Changing a minibinder against an acyl carrier protein

The target was an acyl carrier protein from the Rhizobium/Agrobacterium group, a type of protein that carries growing acyl chains between enzymes. Its site was a mostly helical surface where acidic side chains lay alongside a few nonpolar ones. The binder was an 89-residue helical minibinder.

Target sequence: MVSFSVPTDTAVSEIRNRVTKIIGEQLGIADDKIVDTADFSEDLNADSLEVVQIVMEIEEEFGIEIPDAAADSLSTVGDAIRFIQLATT

Starting binder: SNEQAYIATMLRMFREVRALYEEAVATGRNLKEVEDAIIETAKEIWRFYRAAAAREPGSAPRLKQVLQQILRQMQAMHKRLQRMARAQQ

The predicted pose of the binder on its target:
Amino acid sequence: MVSFSVPTDTAVSEIRNRVTKIIGEQLGIADDKIVDTADFSEDLNADSLEVVQIVMEIEEEFGIEIPDAAADSLSTVGDAIRFIQLATT
Amino acid sequence: SNEQAYIATMLRMFREVRALYEEAVATGRNLKEVEDAIIETAKEIWRFYRAAAAREPGSAPRLKQVLQQILRQMQAMHKRLQRMARAQQ
């Protein structure tokens, strides 16, 4: 059965919490550094392999596929949250 | 079960890029090319893991364990190459 739901503030908050945990564990940084506007490279100091690993863990956590082209366009934490919202609805 | 064959394939892919890494460390040459090869190989091993886990779900936990061990080593290799490249500048 296919169920459609419109993302809500609660659904976005749950996605954000799960993404924050992934990023914090992969980069070894505190959750309060991981804000939606944070750029993975410029603000969180993630290198290219670390970003690839974050994307891999997101794919598995949310049961989605993130093509390389889409992954390359995810510059900020907010970009990732928005992509996950769209891919899971 | 094809679990052992899947593990052998993932380890073979890892050993191939590790050989490139070891040559780059020994010679100081091709540092950027091998950094890129590490990233691409990590993506390839990830995709192989996902396909194998989908075909044999019972193998997924063990394959994920092997994948994570490989990715940790690849991250260490990648960071070392980055440090060496900065030292040459």
């Amino acid at each position: 059965m296919v169920s459609f739901s419109v993302p809500t503030d609660t659904a976005v908050s749950e996605i954000r919490n799960r993404v924050t945990k992934i990023i914090g564990e992969q980069l070894g940084i505190a959750d309060d550094k991981i804000v939606d506007t944070a750029d993975f490279s410029e603000d969180l100091n993630a290198d290219s392999l670390e970003v690839v690993q974050i994307v891999m863990e997101i794919e598995e956590e949310f049961g989605i596929e993130i093509p390389d082209a889409a992954a390359d366009s995810l510059s900020t934490v907010g970009d990732a949250i928005r992509f996950i919202q769209l891919a899971t609805t | 079960s094809n679990e052992q064959a899947y593990i052998a394939t993932m380890l073979r892919m890892f050993r191939e890029v590790r050989a490139l890494y070891e040559e780059a460390v020994a010679t100081g040459r091709n540092l950027k090319e091998v950094e890129d090869a590490i990233i691409e190989t990590a993506k390839e091993i990830w995709r192989f893991y996902r396909a194998a886990a989908a075909r044999e779900p019972g193998s997924a936990p063990r394959l994920k364990q092997v994948l994570q061990q490989i990715l940790r080593q690849m991250q260490a290799m990648h960071k070392r190459l980055q440090r060496m490249a900065r030292a040459q500048q």

All structures and outcomes here were computed, and none was measured in an experiment.

At the start, the binder's second helix reached from target Ser48 and Leu49 across Val52 and Met56 to Glu59, Glu60 and Asp68. Its third helix met target Asp47, Leu49, Glu50, Glu57 and Glu60. Each new design was made from the best so far, called the working design, and replaced it only if predicted to bind better.

The first design combined E40A and K43R in the second helix. Glu40 had no steady target contact, while Lys43 lay against target Val52 and formed a salt bridge with Asp68. With both changes, the predicted affinity rose, and the pair was kept. Ala40 made no steady contact either, but Arg43 retained the lysine's partners and added a salt bridge to target Asp72. Arginine's broad charged tip can span neighbouring carboxylates, a plausible source of the gain, although neither change was tested alone.

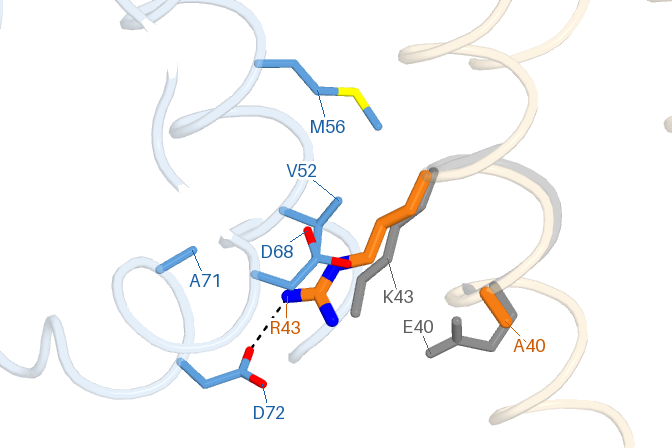
E40A and K43R are shown with target Val52, Asp68 and Asp72, with old side chains gray, new ones orange and target residues blue. These views use one predicted model apiece and draw its polar contacts as dashes; the description keeps to bonds found in a majority of the models.

Q82L replaced a third-helix glutamine that rested against target Asp47. The variant was predicted to gain a great deal of affinity and became the working design. Leu82 touched the same residue, so the contacts did not explain the gain. Leucine may have fitted more snugly or steadied the helix.

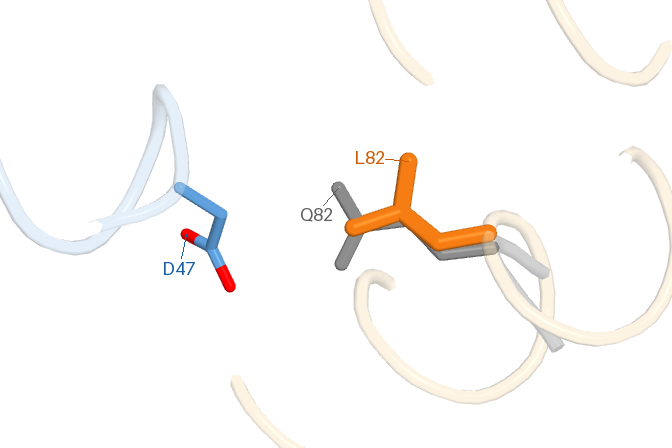
Q82L is shown beside target Asp47.

I38K put a charge in place of a second-helix isoleucine that only grazed target Leu49. By the model's reckoning, this was a much weaker binder, and it was set aside. Lys38 found no steady partner. The third helix gained some contacts, but binder His78 lost its packing against target Leu49, as did binder Leu82 against target Asp47. The lysine may have disturbed how the helices sat together.

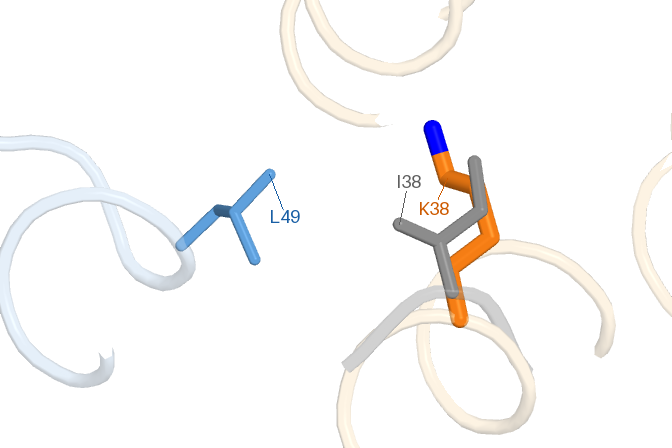
I38K is shown near target Leu49.

Next door, I39M altered an isoleucine that lay against target Ser48 and Leu49. Judged against the working design, it conferred greatly diminished predicted binding, so Ile39 stayed. Met39 reached the same residues, but binder Leu82 came away from target Asp47. The longer, unbranched side chain perhaps fitted less well and shifted this end of the interface.

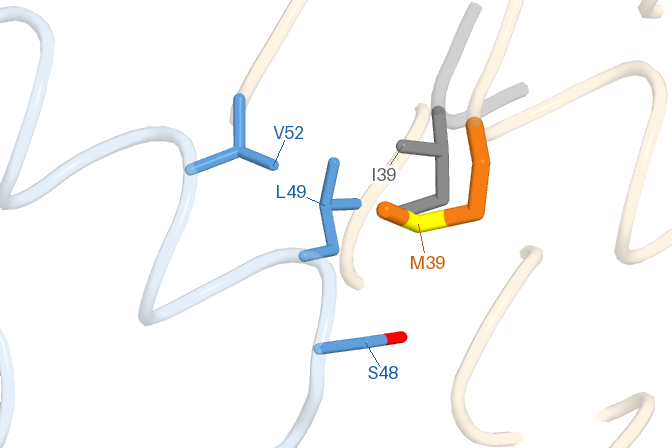
I39M is shown with target Ser48, Leu49 and Val52.

R50Y exchanged a second-helix arginine that formed a salt bridge with target Glu59 and a hydrogen bond to the backbone of Ile64. It yielded a binder expected to grip far less firmly, and was discarded. Tyr50 merely brushed target Glu59, Glu60 and Gly63, and binder Trp46, Lys64 and Leu71 each lost some packing. A neutral ring was probably a poor substitute for a positive charge among these acids.

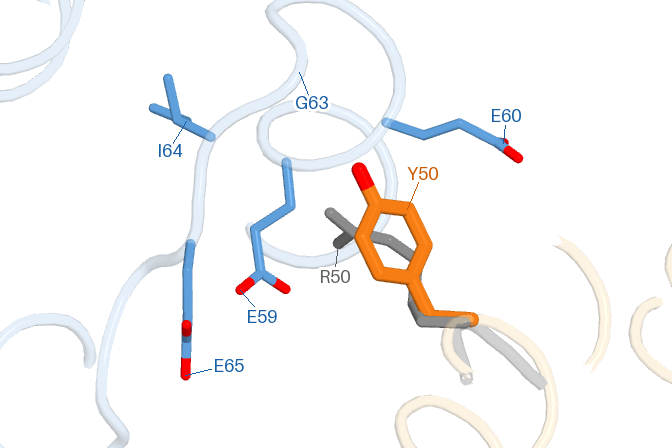
R50Y is shown with target Glu59, Glu60, Gly63 and Ile64.

L71A shortened a third-helix leucine that leaned on target Met56. With this change, the modelled affinity fell, and leucine was retained. Ala71 no longer reached the methionine and only skimmed target Gln53, suggesting that useful nonpolar contact had been removed.

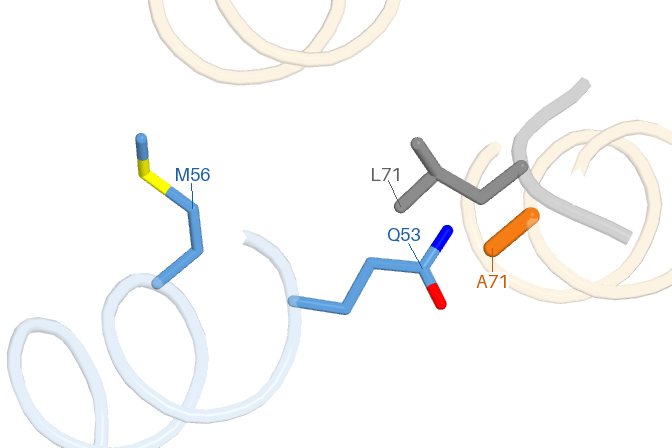
L71A is shown with target Gln53 and Met56.

K79M replaced a third-helix lysine that formed salt bridges with target Asp47 and Glu50. The variant was predicted to lose much affinity and was not kept. Met79 had no lasting target contact. Because methionine is roughly as large as lysine but uncharged, the comparison pointed to charge as the important property.

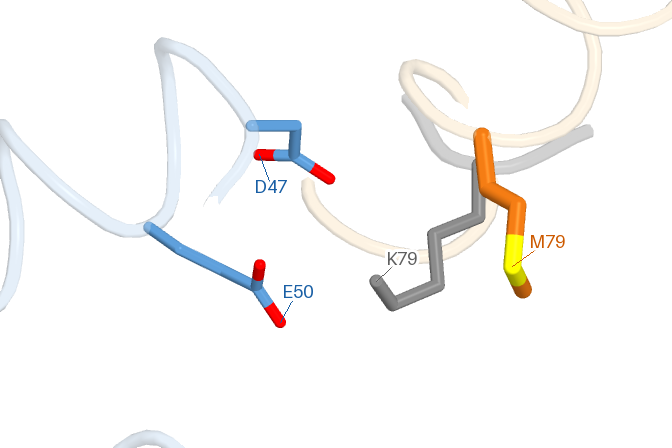
K79M is shown with target Asp47 and Glu50.

H78F changed the adjacent histidine, which touched target Asp47 and Leu49 and hydrogen-bonded to Ser48. By the model's reckoning, the variant was a stronger binder, and it became the working design. Phe78 gave up the hydrogen bond but kept the packing, while binder Ile39 reached target Val52 and binder Gln75 bonded to target Asp47. The more hydrophobic ring probably suited the target's leucine well enough to outweigh the lost bond.

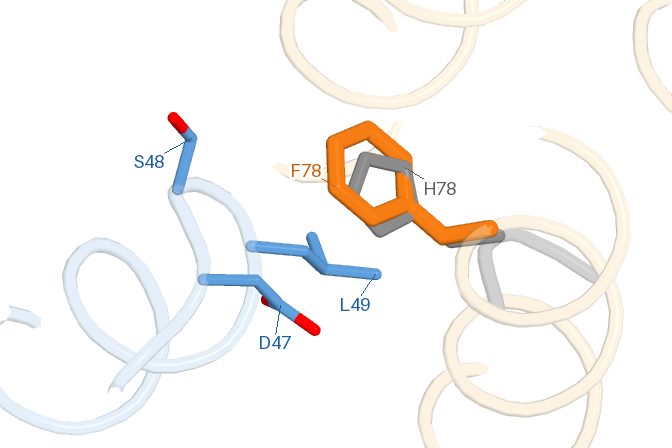
H78F is shown with target Asp47, Ser48 and Leu49.

M74F placed a ring where a third-helix methionine lightly touched target Leu49. Judged against the working design, it conferred no clear change in predicted binding, so Met74 stayed. Phe74 remained just as peripheral. Binder Ile38 gained contact with target Leu49 while binder Gln75 lost several contacts, and these shifts may have offset each other.

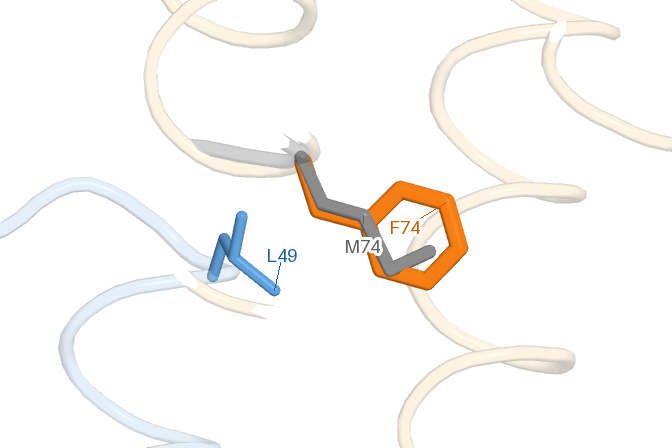
M74F is shown near target Leu49.

R80Q removed the charge from a third-helix position with no steady target contact. It yielded a binder computed to grip about as firmly, and was not adopted. Gln80 had no partner either. The contrast with binder Lys79 suggested that a positive charge mattered mainly where it met an acidic residue directly.

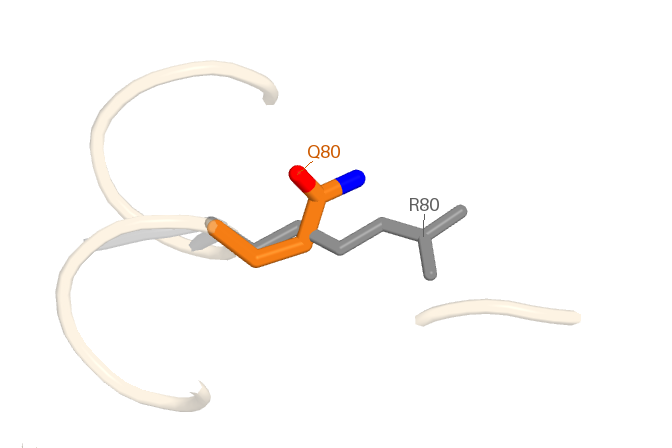
R80Q is shown with no target residue close enough to draw.

K64Y and L71Y were made together in the third helix, where Lys64 formed a salt bridge with target Glu60 and Leu71 touched target Met56. With the two tyrosines, the predicted affinity fell, and neither was kept. Tyr71 still met the methionine, but Tyr64 had no steady contact, and binder Gln75 lost its bond to target Asp47. The missing salt bridge was a plausible cause, though the effects of the two changes could not be separated.

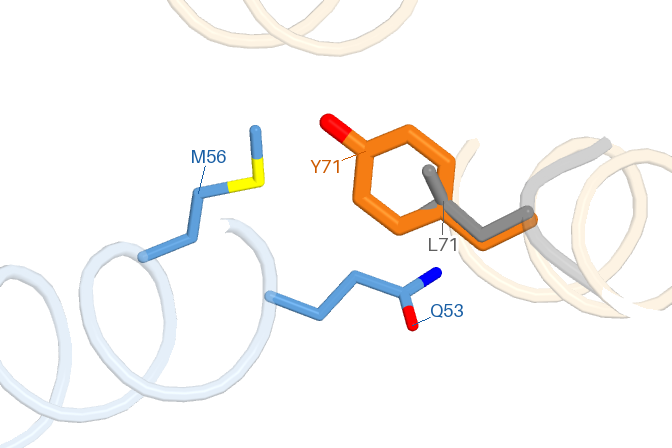
The L71Y half of the pair is shown with target Gln53 and Met56.

A42Y enlarged a second-helix alanine that scarcely reached target Leu49 and Met56. The variant was expected to lose affinity, so Ala42 remained. Tyr42 pressed against target Leu49, Val52 and Gln53 and hydrogen-bonded to the last. However, binder Ile39 lost target Ser48 and Val52, and binder Trp46 lost its bond to target Glu59. The bulky ring seemed to win its contacts at its neighbours' expense.

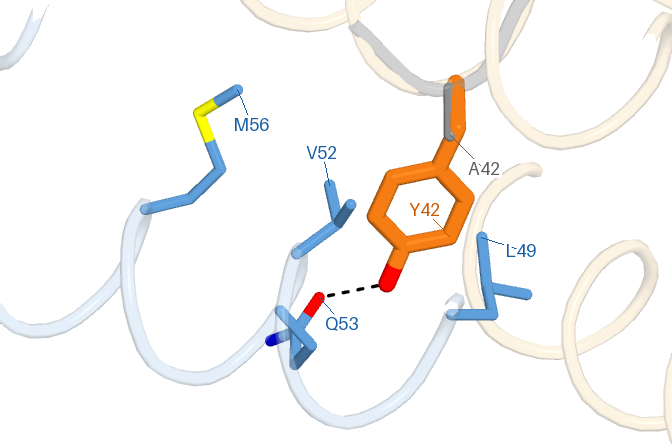
A42Y is shown with target Leu49, Val52, Gln53 and Met56.

I39V trimmed the isoleucine that by now touched target Ser48, Leu49 and Val52. By the model's reckoning, the variant was about as good as the working design, which stayed in place. Val39 held only target Leu49, which binder Ile38 now also contacted. Taken with I39M, this suggested that a compact, branched shape mattered more here than reach.

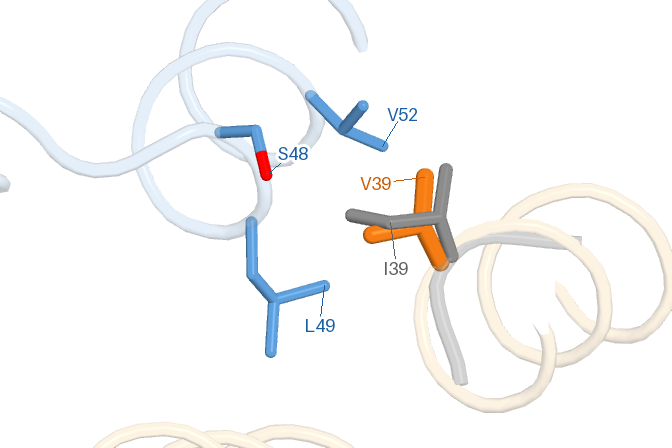
I39V is shown with target Ser48, Leu49 and Val52.

W46Y swapped a second-helix tryptophan that lay across target Met56, Glu59 and Glu60 and hydrogen-bonded to Glu59. Judged against the working design, it left predicted binding essentially unchanged, and Trp46 was retained. Tyr46 covered the same residues and bonded instead to target Glu60 and the backbone of Met56. Either aromatic side chain apparently offered a broad face and a usable hydrogen-bond donor.

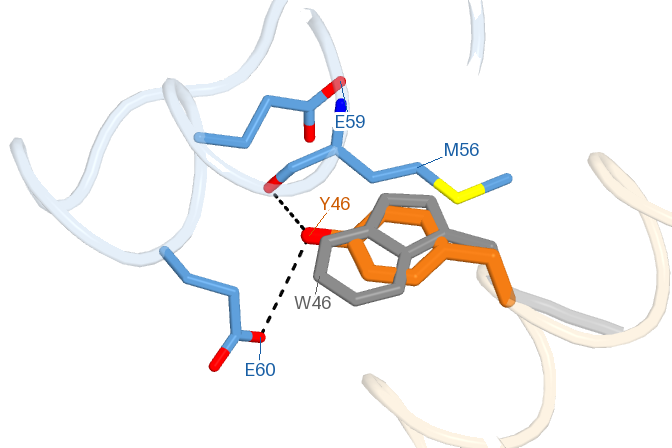
W46Y is shown with target Met56, Glu59 and Glu60.

Q75F and F78L came together in the third helix. Gln75 had hydrogen-bonded to target Asp47 and Gln53 and touched Leu49 and Glu50, while binder Phe78 had rested on target Asp47 and Leu49. The variant was one to drop, predicted to bind far worse. It could not be placed reliably on the target, so there were no new contacts to read. Losing the glutamine's bonds may have hurt, but neither change could be singled out.

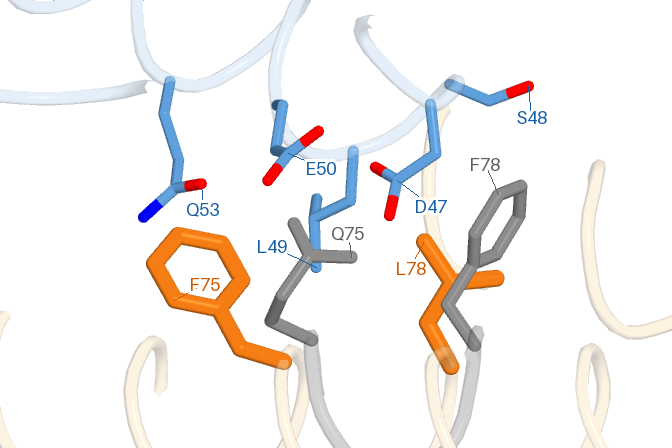
Q75F and F78L are shown with target Asp47, Leu49, Glu50 and Gln53.

R43V replaced the arginine that lay against target Val52 and paired with Asp68 and Asp72. It yielded a binder modelled to grip far less firmly, and was rejected. Val43 made only glancing contact with target Val52 and Met56, and binder Ile39, Leu71 and Gln75 also lost contacts. Valine probably lacked both the length and the charge to engage the aspartates.

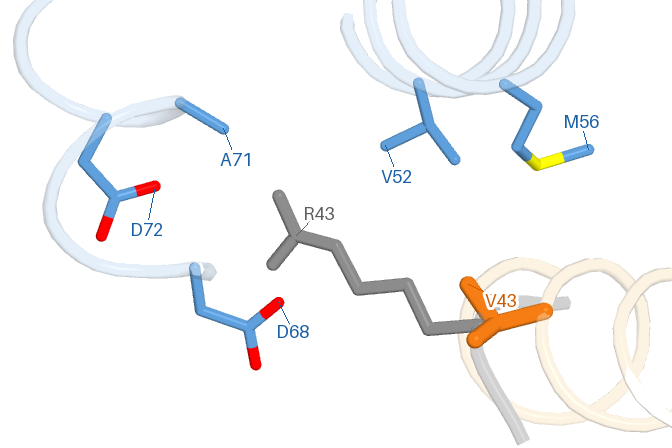
R43V is shown with target Val52, Met56, Asp68 and Asp72.

One turn along the second helix, R47Y changed another arginine that formed a salt bridge with target Asp68. With it, the computed affinity fell sharply, so Arg47 stayed. Tyr47 still hydrogen-bonded to that aspartate, while binder Ile39 lost target Val52. A neutral hydrogen bond seemingly could not stand in for the charge pair.

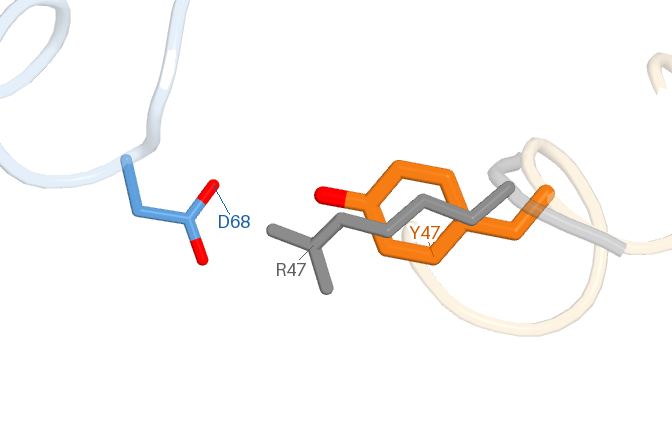
R47Y is shown beside target Asp68.

F78R introduced a positive charge where phenylalanine touched target Asp47 and Leu49. The variant was predicted to suffer a large loss of affinity and was discarded. No dependable bound arrangement emerged, so contacts offered no explanation. Given the earlier gain from H78F, the position probably preferred a nonpolar ring despite the nearby acid.

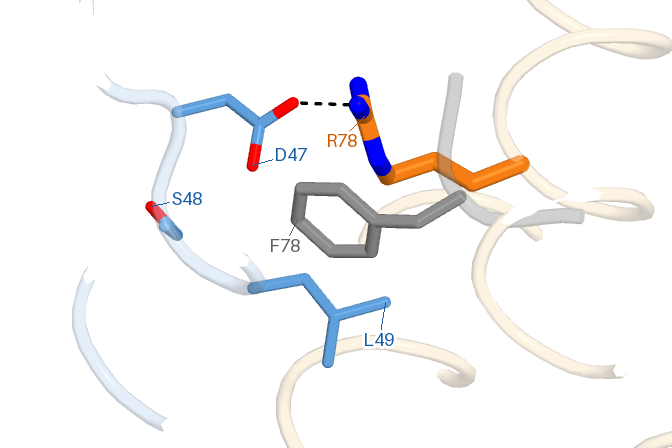
F78R is shown with target Asp47, Ser48 and Leu49.

W46L substituted leucine for the tryptophan spanning target Met56, Glu59 and Glu60. By the model's reckoning, this was a far weaker binder, and it was not kept. Leu46 touched only target Met56, while binder Tyr49 lost its bond to target Glu60 and binder Ile39 lost target Val52. Since tyrosine had been tolerated, the position appeared to need a broad ring with a polar group, beyond simple hydrophobicity.

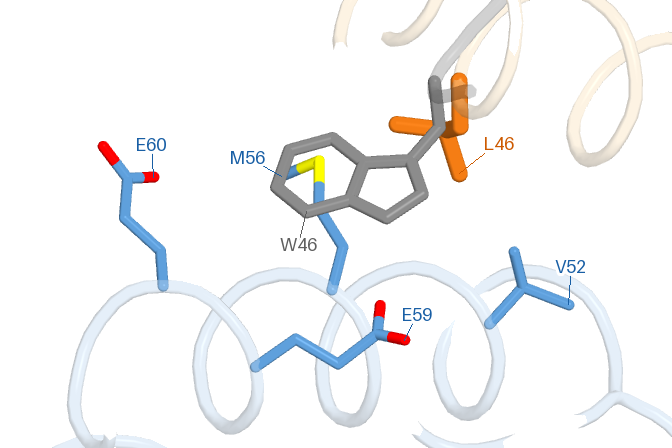
W46L is shown with target Val52, Met56, Glu59 and Glu60.

The best design overall carried E40A, K43R, H78F and Q82L. It was predicted to bind far better than the starting binder, and its interface was modelled with confidence.

Final binder: SNEQAYIATMLRMFREVRALYEEAVATGRNLKEVEDAIIATAREIWRFYRAAAAREPGSAPRLKQVLQQILRQMQAMFKRLLRMARAQQ

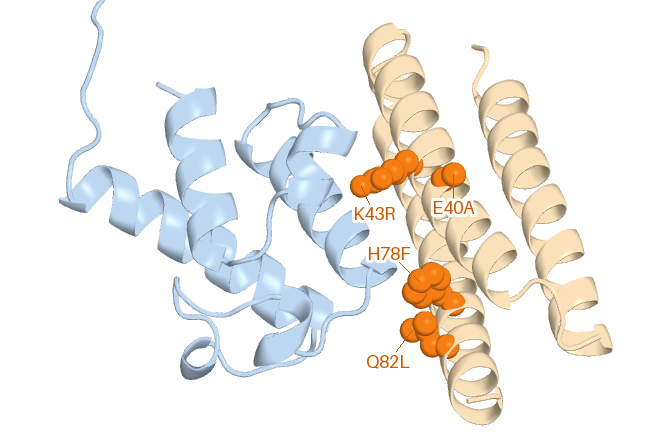
The final complex is shown with the target pale blue, the binder pale orange and the changed side chains as orange spheres.

Against this target, the predictions favored positive side chains placed directly opposite acids. Binder Arg43 met target Asp68 and Asp72, binder Arg47 met target Asp68, binder Arg50 met target Glu59, and binder Lys79 met target Asp47 and Glu50. The neutral replacement tried at each was very costly. Binder Lys64, opposite target Glu60, may have helped too, but was never changed alone.

Around target Leu49, Val52 and Met56, the predictions favored well-fitted packing: isoleucine or valine at binder position 39, a small residue at 42, tryptophan or tyrosine at 46, leucine at 71 and phenylalanine at 78. They also favored leucine at 82, beside target Asp47, and less certainly a hydrogen-bonding glutamine at 75. They argued against lysine at 38, methionine at 39, a bulky ring at 42, loss of the ring at 46 and arginine at 78. Even on this acidic surface, positive charge was favored only where it had a partner and left the nonpolar packing intact.